# Fitting a minibinder to an arginine-rich surface

How does a small protein grip a surface crowded with positive charge? This site on a WGR domain-containing protein from Pseudomonas mixes arginines with aromatic side chains, and a binder must make up for the water it displaces from every charged group it covers.

Target sequence: MITTATSYLNLPYHARWERGRRFYELRIVVDLIGHTVAMRHWGIIGERAVGEVRTLICSDDACMKLIHRVCRQLHKRSYSPVYNGGIAQ

Starting minibinder, 89 residues: SEEEKRELFSRIVQEAFSAMAIFSLKELSDEKQAKKLLKKVRKFAKSLKAINPNYTADELLDDWMHRQLADSDVDEVEKVFQKVLKLLN

Every structure and binding effect described here is computed, not measured. Each mutant is made from, and compared with, the best design so far, called the template.

## E59T and D62S

Q: Should we expect this mutant to bind worse than the template?

A: Yes, it is predicted to bind far worse. In the template's helix 4, E59 forms salt bridges with target R21 and R22, and D62 with target R19, R22 and R77. The mutant cannot be placed reliably. Losing negative charge beside these arginines is a plausible cause, though neither swap is tested alone.

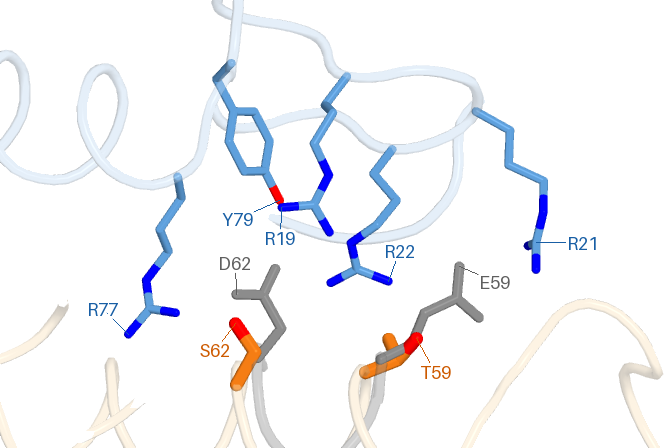
E59T and D62S overlaid on the template's pose, old side chains gray and new orange, with target R19, R21, R22 and R77 in blue. Here and below, any dashes link polar atoms that lie close in one sampled model; the discussion ignores those that don't recur across predictions.

## R6Q and H66F

Q: How does this mutant compare with the template in predicted affinity?

A: It outperforms the template and replaces it. Q6 removes a positive charge near target R48. F66 gives up histidine's hydrogen bond to target Y79 but still nestles against Y24, W42 and Y79, and also reaches L74. Less repulsion, better nonpolar packing or both could explain the gain.

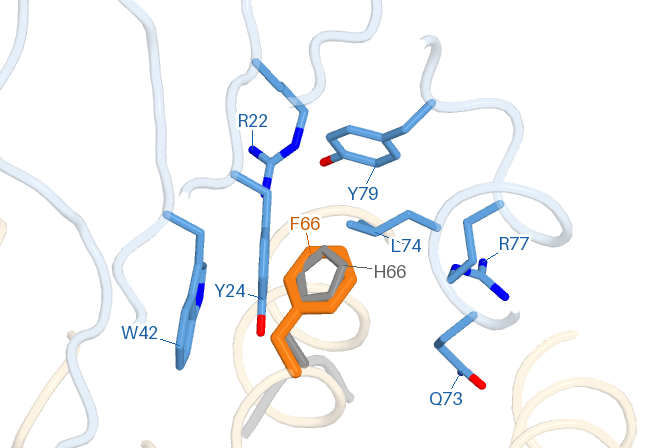
H66F among target Y24, W42, L74 and Y79.

## L69F

Q: How is modelled binding affected by L69F?

A: Very positively, and this mutant becomes the template. Binder L69 rests on target Y24 and Q73, yet F69 makes no lasting target contact. Nearby, binder D71 gains a salt bridge and A70 a backbone hydrogen bond to target R40, so the benefit may come indirectly from a shifted loop.

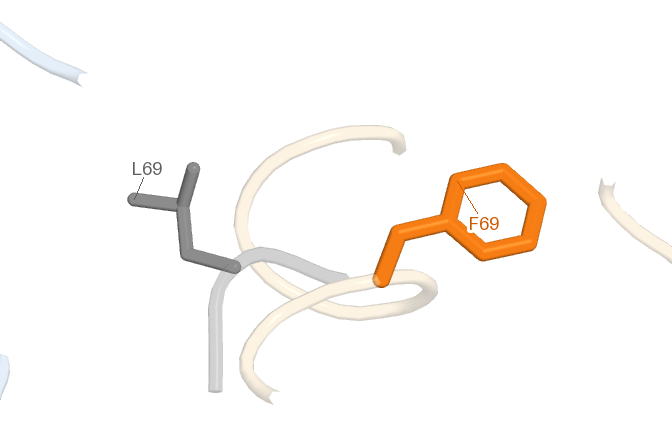
L69F, with the old binder overlaid on the new pose and no target residue close enough to draw.

## E59D and D71F

Q: Is this pair of swaps expected to weaken binding?

A: Yes, the prediction is far worse. D59 keeps the salt bridges to target R21 and R22, whereas F71 loses aspartate's bridges to target R40 and R69 and finds no steady partner. Suspicion falls on D71F, although it is not isolated.

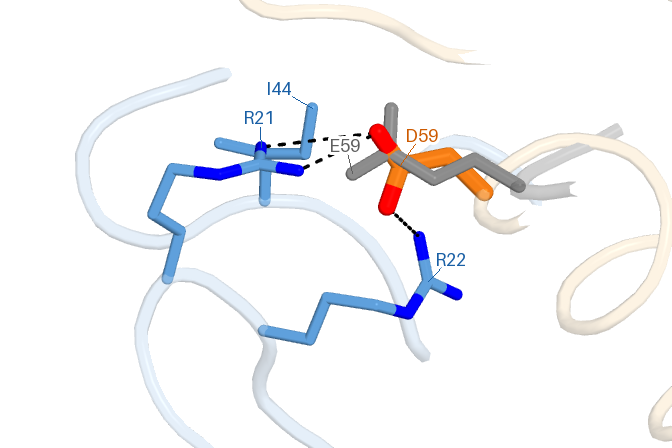
E59D beside target R21, R22 and I44.

## E59D and D62E

Q: Where does this mutant's predicted affinity stand against the template's?

A: It is higher, and both swaps carry forward. D59 retains its salt bridges. The longer E62 keeps those to target R22 and R77, and adds a bridge to R19 and a hydrogen bond to Y79, so extra reach may help. Because E59D appears here too, D71F looks more likely to explain the previous loss.

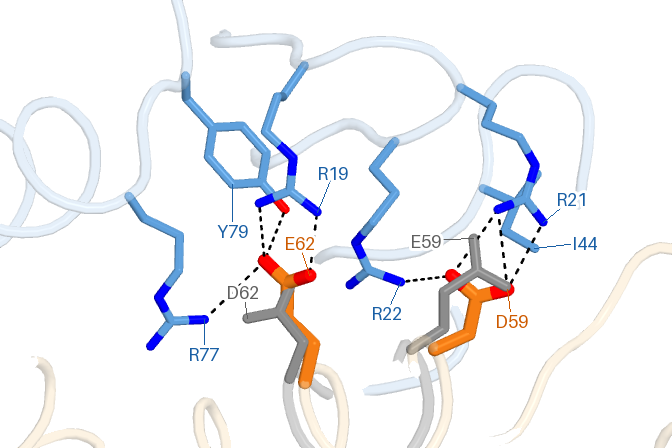
E59D and D62E with target R19, R21, R22, R77 and Y79.

## R67Y

Q: What does R67Y do to computed binding?

A: Very little, so the template stays. Tyrosine lies against target W42 as arginine does, and its added contact with V53 brings no clear benefit.

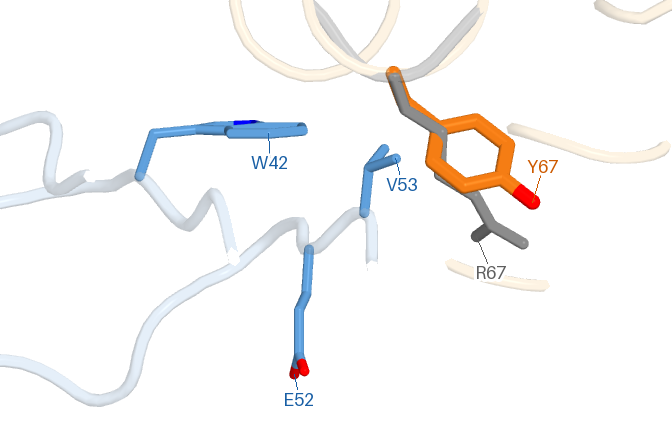
R67Y near target W42, E52 and V53.

## N52H and A70W

Q: Is this mutant predicted to bind worse?

A: No, about the same. H52 loses asparagine's hydrogen bond to target E47. W70 trades alanine's backbone hydrogen bonds to target R40 and R69 for packing against R40. Binder D71 also loses its bridge to R40, suggesting that this bridge is not indispensable.

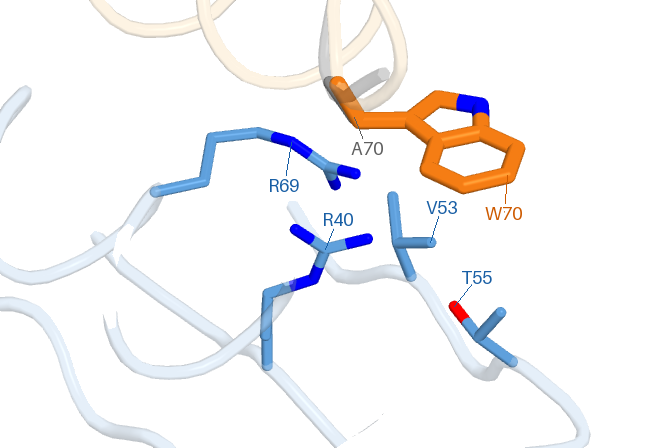
A70W near target R40, V53 and R69.

## S72Y and E78H

Q: How does predicted affinity compare after these swaps?

A: It matches the template closely. Y72 loses serine's backbone hydrogen bond to target R69. H78 still touches target K76 but gives up glutamate's polar links to Q73 and R77. A regained bridge from binder D71 to target R69 may compensate.

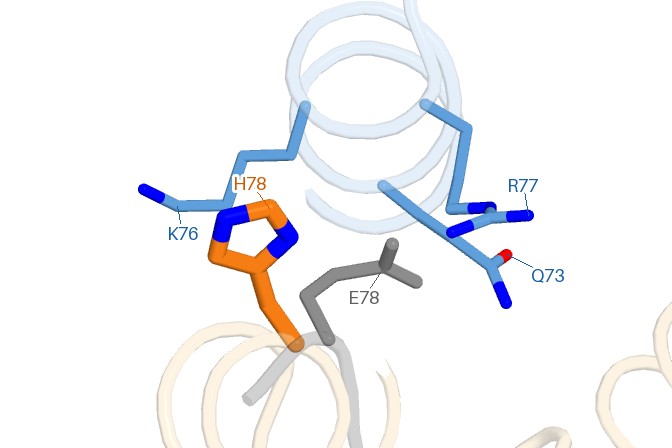
E78H beside target Q73, K76 and R77.

## S72D and E78Q

Q: How is modelled binding affected here?

A: It isn't, really. D72 only grazes target R69, losing the backbone hydrogen bond. Q78 replaces the salt bridge to target R77 with a hydrogen bond, so charge at binder position 78 appears optional.

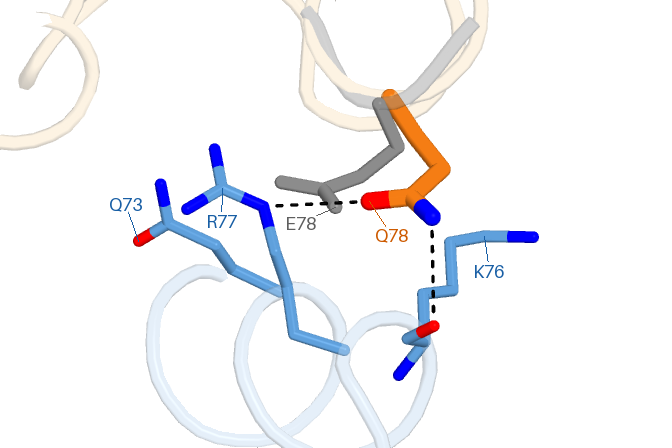
E78Q beside target Q73, K76 and R77.

## F66M and R67K

Q: Should we expect weaker binding from this mutant?

A: No, it is predicted to hold level. M66 touches less of the target than phenylalanine but keeps the aromatic cluster of Y24, W42 and Y79. K67 stays on target W42 and adds a hydrogen bond to the backbone of target E52.

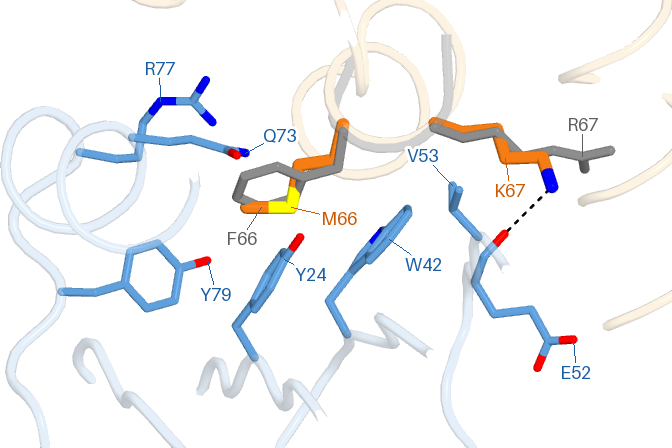
F66M and R67K with target Y24, W42, E52 and Y79.

## F66L

Q: How does F66L compare with the template in computed affinity?

A: The two are close. Of phenylalanine's target partners, leucine keeps only Y24 and W42. Covering these rings with a nonpolar side chain may be enough.

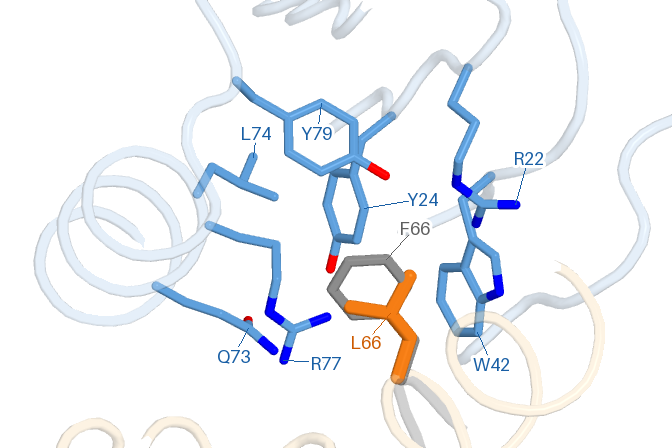
F66L near target Y24, W42, L74 and Y79.

## N54W

Q: What effect does N54W have on predicted binding?

A: Hardly any. The backbone hydrogen bond to target R21 survives the swap. Tryptophan adds packing against target I44 and E47, while binder N52 loses its hydrogen bond to E47, perhaps an even trade.

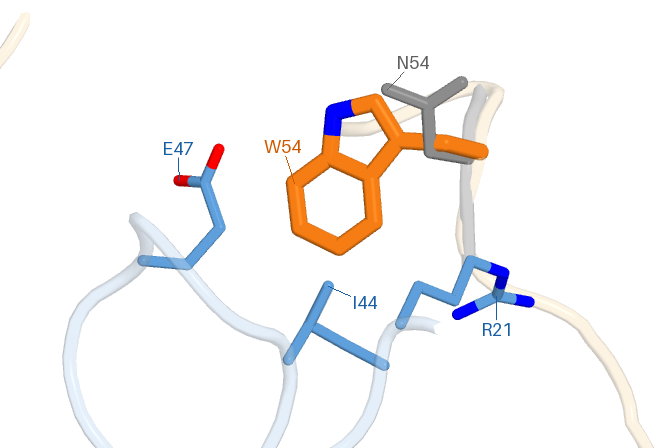
N54W beside target R21, I44 and E47.

## W64F and E78D

Q: Are these swaps expected to cost affinity?

A: No, the prediction is about level. Neither ring at binder position 64 steadily touches the target. The shorter D78 keeps target K76 but loses Q73 and R77, again suggesting a tolerant position.

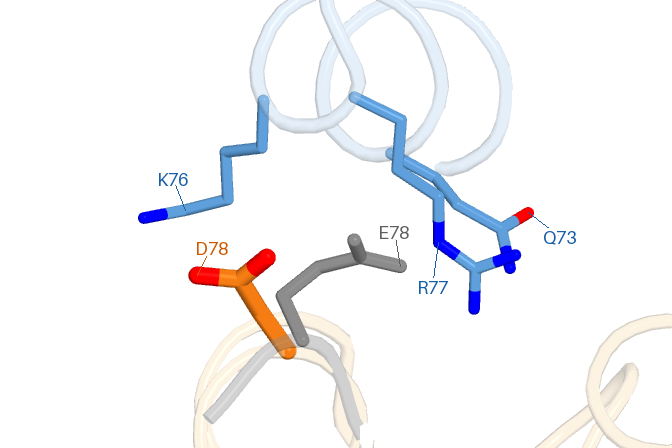
E78D near target Q73, K76 and R77.

## E62D and F66N

Q: How does this mutant measure up in predicted affinity?

A: It falls short of the template. D62 keeps the bridges to target R19, R22 and R77. N66 still touches target Y24 and W42 and hydrogen-bonds to R77, but loses phenylalanine's wider packing. Leucine loses that packing harmlessly, so burying a polar amide may be the cost, although E62D could contribute.

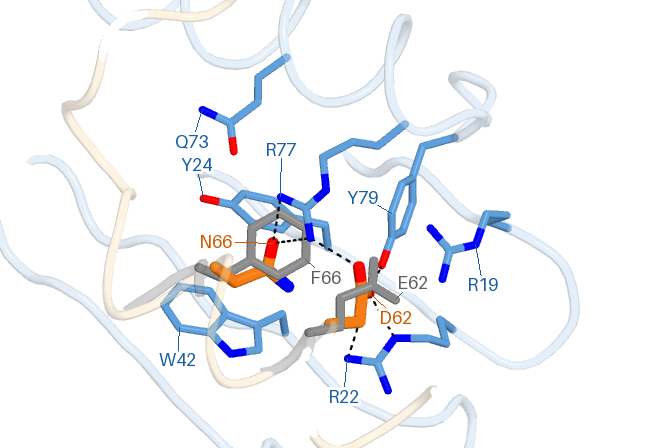
E62D and F66N with target R19, R22, Y24, W42 and R77.

## E62I and V74D

Q: How does modelled binding respond to these swaps?

A: It scarcely changes. I62 leans on target R22 without glutamate's salt bridges, and D74 loses valine's packing against target R69, Q73 and K76. New contacts appear, including binder F9 on target V50, but they do not clearly explain why such losses are tolerated.

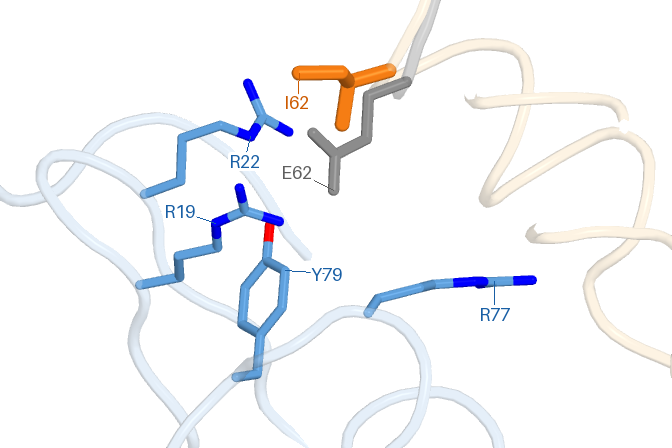
E62I among target R19, R22, R77 and Y79.

## D75Y and V77E

Q: Is this mutant expected to bind less well?

A: No, about as well. Y75 loses aspartate's salt bridges to target R72 and K76. Binder E77, where valine makes only glancing contact, bridges to target R77 and hydrogen-bonds to Q73. The changes may cancel.

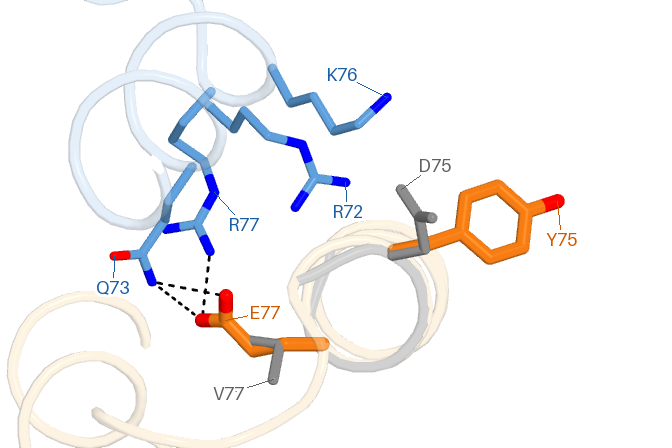
D75Y and V77E with target R72, Q73, K76 and R77.

## V74P

Q: Where does V74P stand in predicted affinity?

A: Level with the template. Proline keeps valine's packing against target R69 and Q73, and touches R72 in place of K76, apparently doing a similar job.

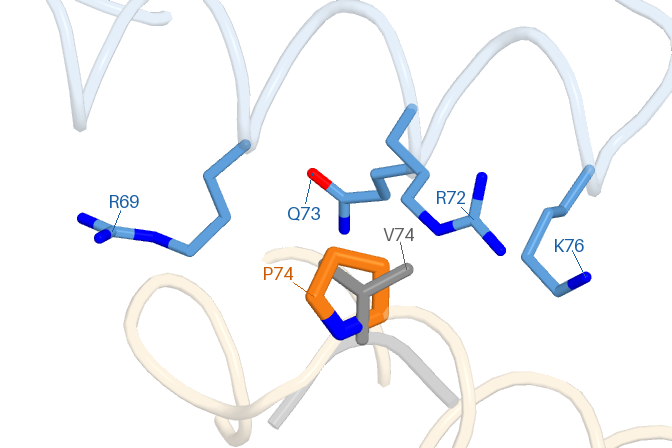
V74P beside target R69, R72, Q73 and K76.

## S72L

Q: How is computed binding affected by S72L?

A: Not appreciably. Leucine merely brushes target R69, and backbone hydrogen bonds from binder positions 69, 70 and 72 to that arginine disappear. Binder D71 pairs with it instead, possibly compensating.

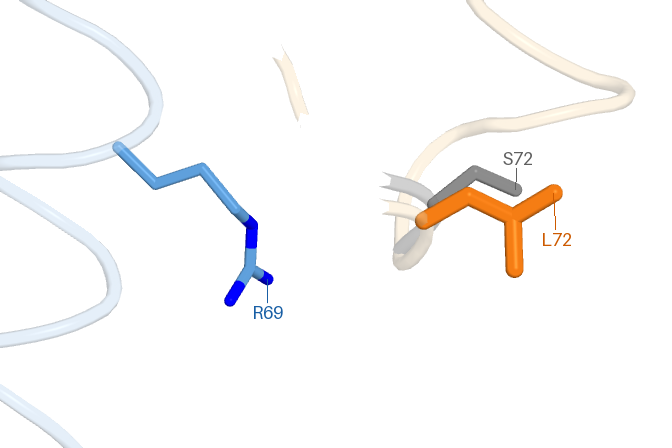
S72L near target R69.

## What this target wants

The best design overall carries R6Q, E59D, D62E, H66F and L69F. It is predicted to bind far better than the start, with a confidently modelled interface.

Final sequence: SEEEKQELFSRIVQEAFSAMAIFSLKELSDEKQAKKLLKKVRKFAKSLKAINPNYTADDLLEDWMFRQFADSDVDEVEKVFQKVLKLLN

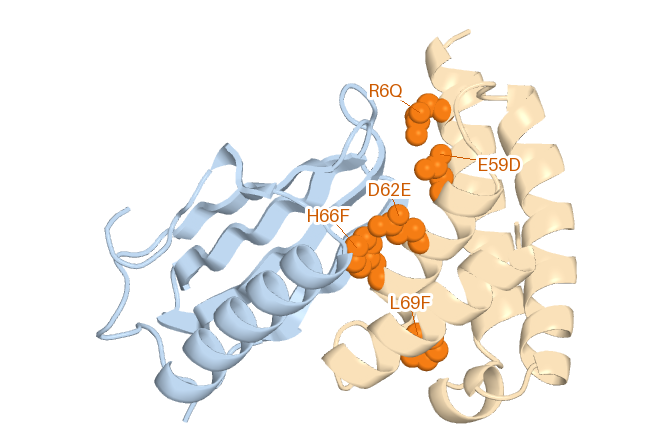
The final complex, target pale blue and binder pale orange, with side chains that differ from the start as orange spheres.

The predictions favor a binder whose helix 4 offers acids to the target's arginines and a nonpolar side chain to its aromatic rings. Binder D59, E62 and the unvaried D63 supply the acids, although isoleucine at 62 is tolerated alongside V74D. Phenylalanine, leucine or methionine at binder position 66 covers target Y24 and W42. Phenylalanine at binder position 69 gives the clearest single gain, apparently indirectly.

Less certainly, since the evidence comes from paired swaps, the predictions favor a neutral residue at binder position 6 and aspartate at 71. Binder positions 67, 72, 74 and 78 accept varied chemistry. The changes to avoid are removing the acids at 59 and 62 together and, probably, placing a polar residue at 66 or a bulky aromatic at 71.